# Shaping a minibinder for the glycine cleavage system H protein

How does a small protein grip a surface where acidic side chains sit among valines and a tyrosine? Carboxylates are costly to pull out of water, while nonpolar groups favor burial. This site on the bacterial glycine cleavage system H protein presents both.

Target sequence: MSKTYFSKTHEYVTVDGDSAVIGISDFAQKALGNVVYVDMPEEGDEITAGEDFGAVESVKAASDLIAPVSGEVVETNEALVDNPRLVNDDCMANWIIKITLSDPSELDSLMDEDAYKAFCESEAAH

Starting 85-residue minibinder: GKWKRSEPSIFDILFEFKGKIYNINMAVWFKIFHDGRVQLVIRLLTGDDGIAKVYKFNSKKELEEFLKNNSIAELFEKTAKELLQ

All structures and outcomes here are computed rather than measured. Each round changes the binder, starting from the running best, and only improvements are carried forward.

## Round 1: V54->F

Problem: What does a larger side chain do on strand 4?

Solution: V54->F is a far poorer predicted binder. Valine rests against target Y37, whereas the variant has no reliable placement, suggesting that the ring lacks room.

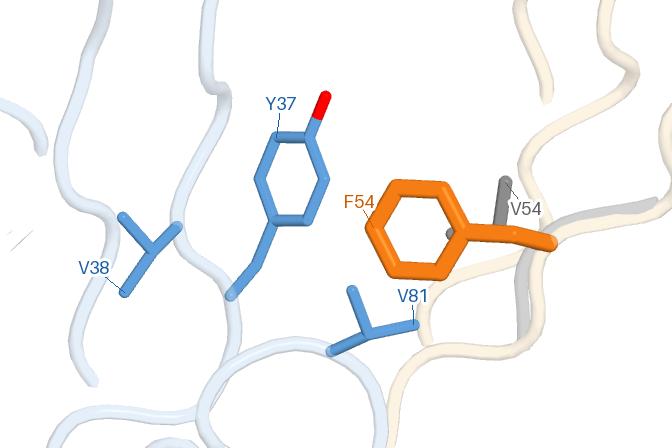
V54->F (old side chain gray, new orange) with target Y37, V38 and V81 in blue. Throughout, dashed lines are the polar contacts of just the one model drawn; the text counts only contacts that most of the models share.

## Round 2: W29->Q and R37->H

Problem: How do glutamine on strand 2 and histidine on strand 3 fare?

Solution: W29->Q with R37->H performs about the same in silico. W29's contact with target Y37 and R37's salt bridge to target E42 vanish, as does binder R5's bridge to target E57. Binder R43 shifts its packing from target V36 to Y37 and E57, perhaps compensating.

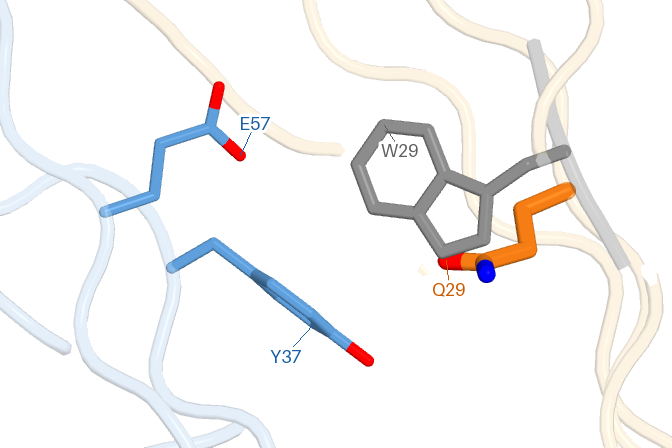
W29->Q with target Y37 and E57.

## Round 3: G1->H and A52->L

Problem: What if the N-terminus and strand 4 both gain bulk?

Solution: With G1->H and A52->L, the modelled interface deteriorates sharply. G1 skims target E42 and D45, and A52 nestles against target Y37. The variant docks uncertainly, and this round cannot separate the two changes.

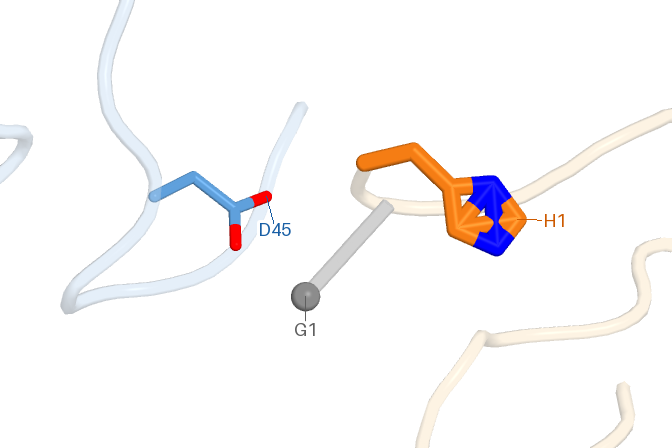
G1->H, overlaid on the earlier pose, with target D45.

## Round 4: W3->Y

Problem: Does ring type matter in the opening loop?

Solution: W3->Y leaves predicted binding essentially level. Packing against target D39 becomes a hydrogen bond to it, apparently an even trade. W3 stays.

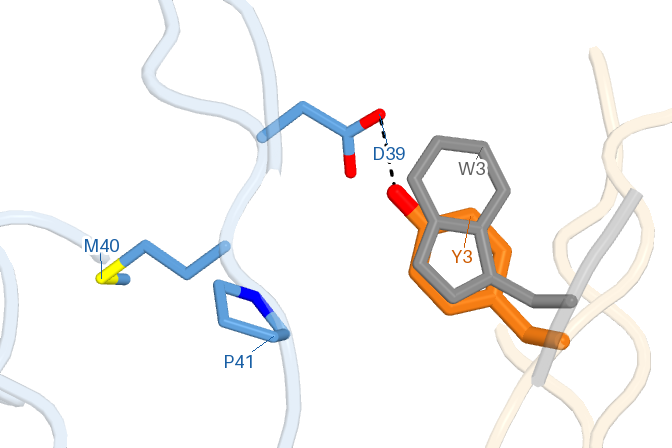
W3->Y with target D39, M40 and P41.

## Round 5: A52->W

Problem: How does an indole suit strand 4?

Solution: A52->W underperforms badly in silico. Alanine's methyl group meets target Y37, but tryptophan yields no dependable complex, probably because it crowds that spot.

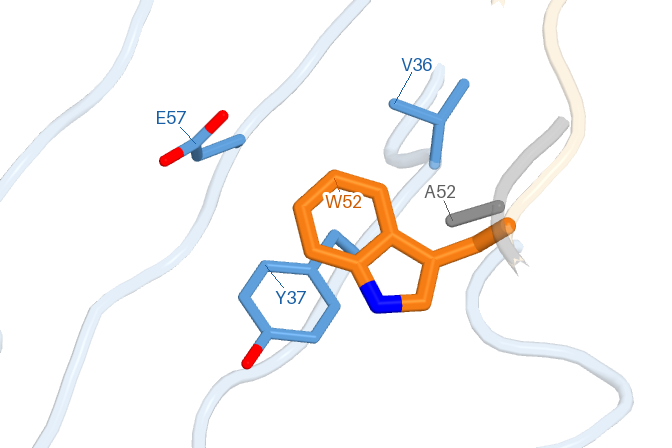
A52->W with target V36, Y37 and E57.

## Round 6: K31->T and R37->I

Problem: What happens when strands 2 and 3 each exchange a charge for a branched side chain?

Solution: K31->T with R37->I makes the modelled interaction much weaker. K31 pairs with target D39 and hydrogen-bonds to target M40's backbone, while R37 pairs with target E42. Neither replacement can form a salt bridge, and no clear binding mode emerges.

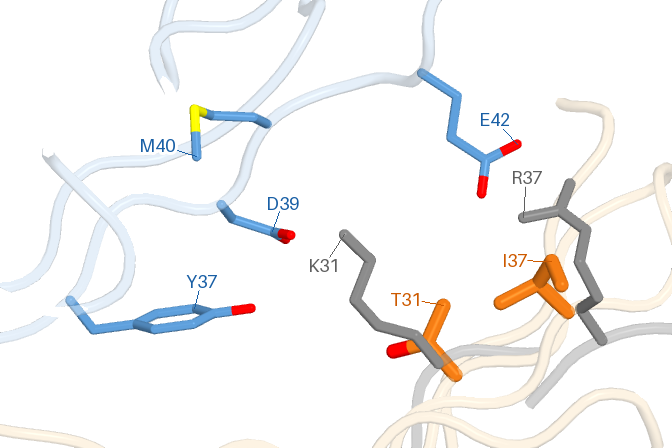
K31->T and R37->I, overlaid on the earlier pose, with target Y37, D39, M40 and E42.

## Round 7: D48->P

Problem: What does proline do in the loop before strand 4?

Solution: D48->P is a much poorer predicted binder, with no settled position. Aspartate only grazes target N34 and V59, so contacts explain little. Proline may distort the turn.

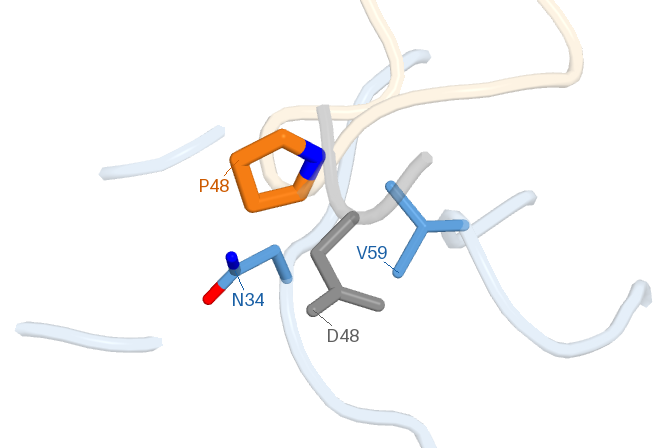
D48->P, overlaid on the earlier pose, with target N34 and V59.

## Round 8: A52->P

Problem: And proline within strand 4?

Solution: The modelled interface deteriorates severely with A52->P. Alanine's fit against target Y37 gives way to uncertain docking. Proline adds bulk and removes a backbone NH, and either could matter.

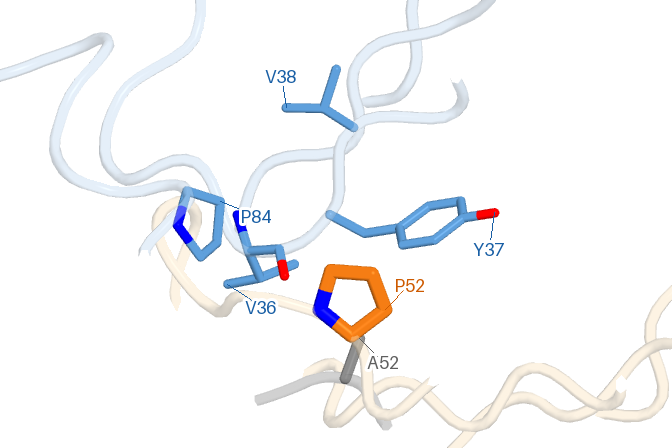
A52->P, overlaid on the earlier pose, with target V36, Y37, V38 and P84.

## Round 9: K56->R

Problem: Does the kind of positive charge on strand 4 matter?

Solution: K56->R is a comparable predicted binder, so lysine stays. Lysine brushes target E78, and arginine adds only faint contact with target E42 and V81. Binder K2 also meets target D45, without evident benefit.

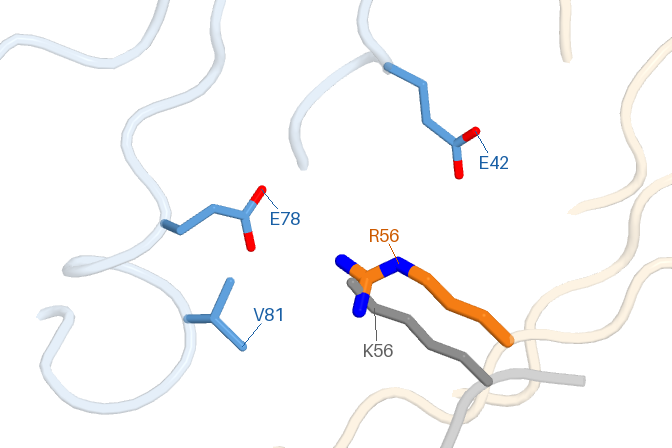
K56->R with target E42, E78 and V81.

## Round 10: A52->V

Problem: What about a modest size increase at position 52?

Solution: A52->V underperforms heavily in silico. The complex can no longer be placed reliably. Every larger residue tried here fares similarly, suggesting that target Y37 leaves room for little beyond a methyl group.

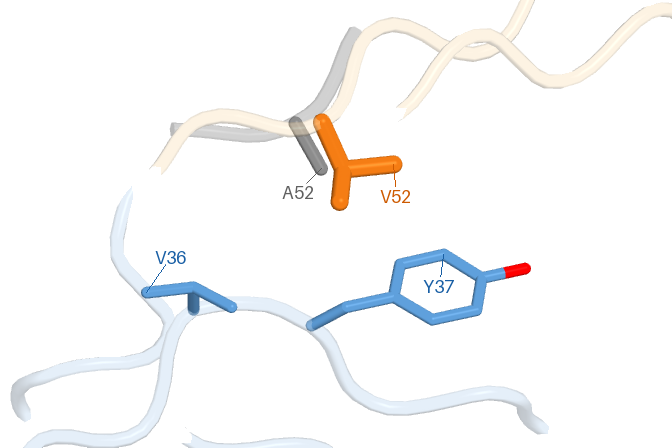
A52->V with target V36 and Y37.

## Round 11: K31->D

Problem: What follows from reversing a charge on strand 2?

Solution: The modelled interaction gets far weaker with K31->D. No credible arrangement replaces lysine's links to target D39 and M40. Aspartate cannot supply them, and may also repel the target's carboxylate.

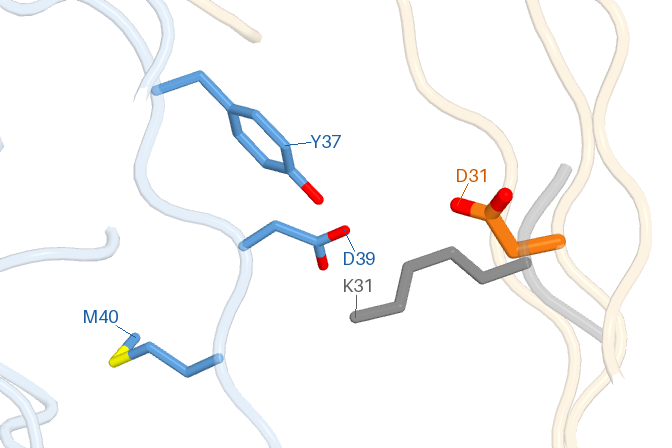
K31->D, overlaid on the earlier pose, with target Y37, D39 and M40.

## Round 12: L45->D

Problem: How does an acid fare on strand 3?

Solution: L45->D is a poorer predicted binder. Leucine covers target V36 and V59, while the variant's placement is doubtful. Burying a charge against valines is probably costly.

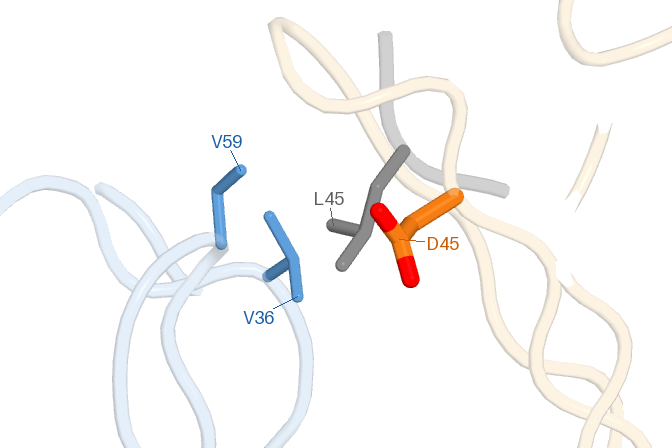
L45->D with target V36 and V59.

## Round 13: K31->Y

Problem: What does an aromatic hydrogen-bond donor do at position 31?

Solution: K31->Y underperforms by a wide margin in silico, leaving no well-defined complex. Since neutral and acidic replacements both suffer, the likely cause is losing lysine's hold on target D39 and M40.

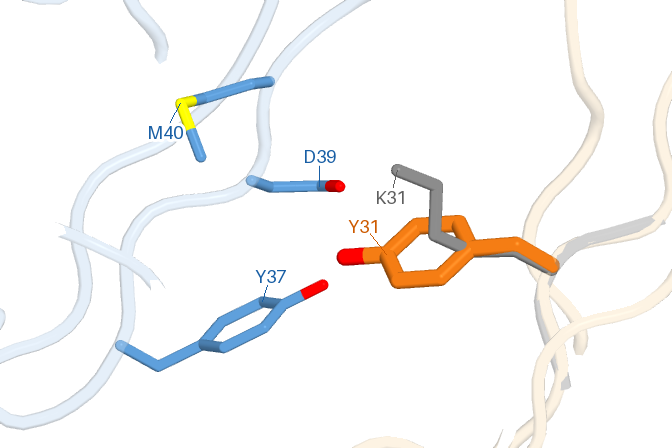
K31->Y, overlaid on the earlier pose, with target Y37, D39 and M40.

## Round 14: D49->L

Problem: What if an acid on strand 4 becomes nonpolar?

Solution: D49->L is a far better predicted binder and becomes the running best. A salt bridge to target R85 gives way to glancing contact with target V59, which binder L45 stops covering. Elsewhere, binder W3 gains packing against target G54, and binder H34 gains a backbone hydrogen bond to target E42. The benefit may come from the binder settling differently, since leucine itself touches so little.

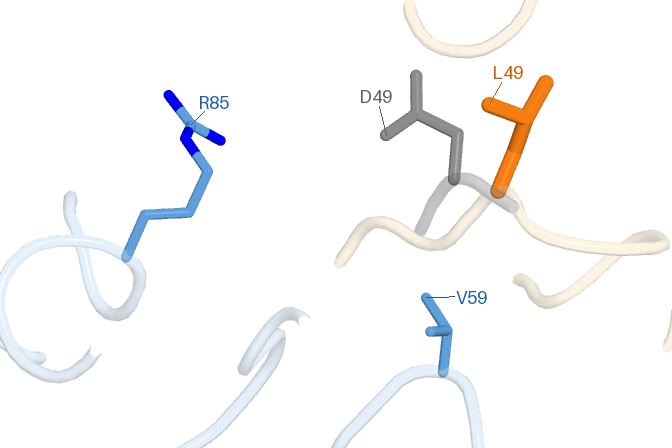
D49->L with target V59 and R85.

## Round 15: R5->E and R43->M

Problem: What comes of replacing arginines in the opening loop and strand 3?

Solution: With R5->E and R43->M, the modelled interaction gets weaker. R5 bridges to target D39 and E57, whereas glutamate puts a like charge beside that D39. Methionine keeps R43's contact with target V36 but loses its bridge to target E57. Binder H34's backbone bond also goes. Poorer charge matching is plausible, though neither change is isolated.

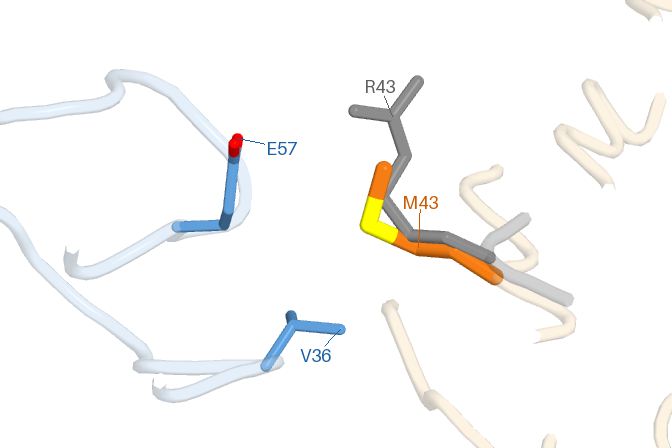
R43->M with target V36 and E57.

## Round 16: L49->F

Problem: How does a ring compare with leucine at position 49?

Solution: L49->F underperforms the running best in silico. Both residues merely skim target V59, but binder W3 slips from target G54 to P41, and binder H34 loses its backbone bond to target E42. Shape seems to matter here as well as polarity.

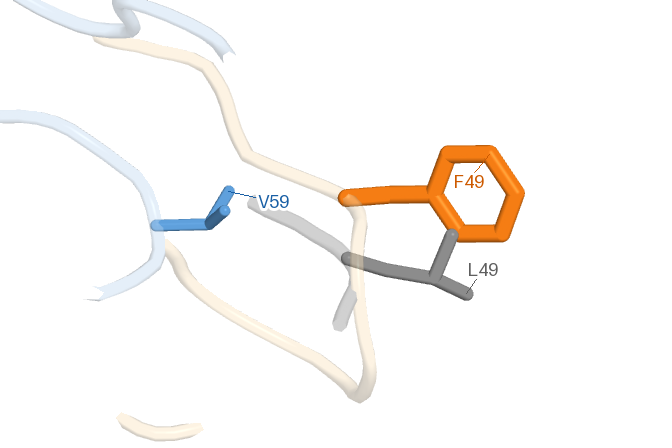
L49->F with target V59.

## Round 17: K2->R and D48->L

Problem: What do arginine and leucine do in two separate loops?

Solution: K2->R with D48->L makes the modelled interface deteriorate greatly, and docking becomes uncertain. K2 only brushes target E51 and D52, and D48 grazes target V59, so contacts offer no explanation. As with proline, the turn may miss its aspartate, but K2->R could contribute.

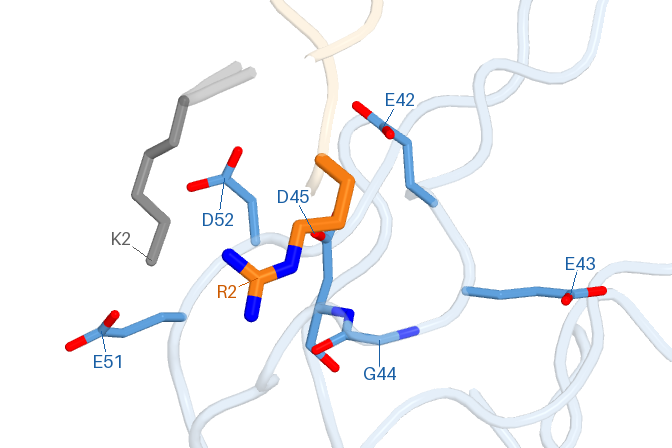
K2->R, overlaid on the earlier pose, with target residues including D45, E51 and D52.

## Round 18: F30->T and I51->V

Problem: How do smaller side chains on strands 2 and 4 fare?

Solution: F30->T with I51->V outperforms the running best in silico, and both are kept. Position 30 has no lasting target contact before or after, and position 51 stays marginally in touch with target V36. Contacts reveal neither the cause nor which change matters.

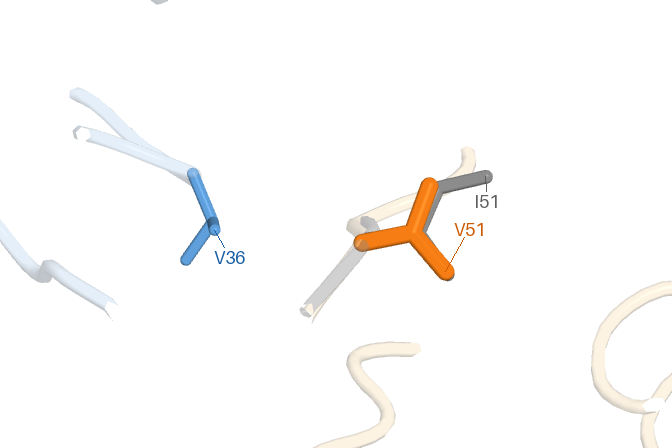
I51->V with target V36.

## Round 19: I32->P

Problem: What does proline do on strand 2?

Solution: The modelled interface improves greatly with I32->P, which is carried forward. Either residue only grazes target E42. However, binder R5 trades its salt bridge with target E57 for one with target D64, and binder S6 gains a hydrogen bond to target D39. Proline may act indirectly, by restraining the backbone in a favorable shape.

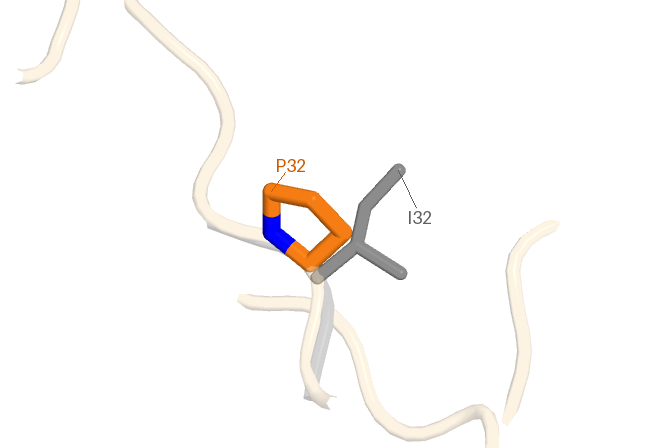
I32->P, with no target residue near enough to draw.

## The overall best design

The overall best carries D49->L, F30->T, I51->V and I32->P, and is a far better predicted binder than the start, with a confidently modelled interface.

Final sequence: GKWKRSEPSIFDILFEFKGKIYNINMAVWTKPFHDGRVQLVIRLLTGDLGVAKVYKFNSKKELEEFLKNNSIAELFEKTAKELLQ

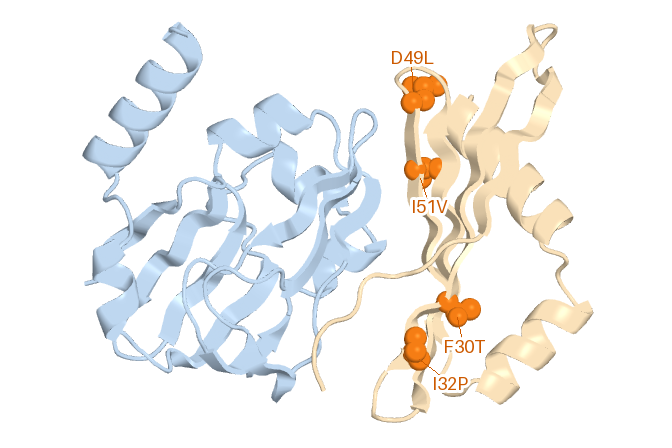
The whole final complex, with the target pale blue, the binder pale orange and side chains that differ from the start as orange spheres.

## What this target wants from a binder

The predictions favor a close nonpolar fit around target Y37, supplied by binder W29, V41 and A52. Position 52 should stay small, while W29 appears replaceable. Nearby, binder V54 ends up against target V81 and is preferred to phenylalanine. Binder W3 provides another broad contact, lying across target D39, P41 and D52 through A55.

For the target's acids, the models favor positive charges and hydrogen-bond donors. Lysine at binder position 31 has the clearest support, holding target D39 and the M40 backbone. Binder R5, R43 and K56 pair with target D64, E57 and D82 respectively, while binder S6 and H34 hydrogen-bond to target D39 and E42.

At the binder's margins, the predictions favor leucine at 49, proline at 32, and T30 together with V51. They argue against replacing K31, enlarging A52 or V54, putting an acid at 45 or 49, introducing proline at 48, or replacing R5 and R43 together.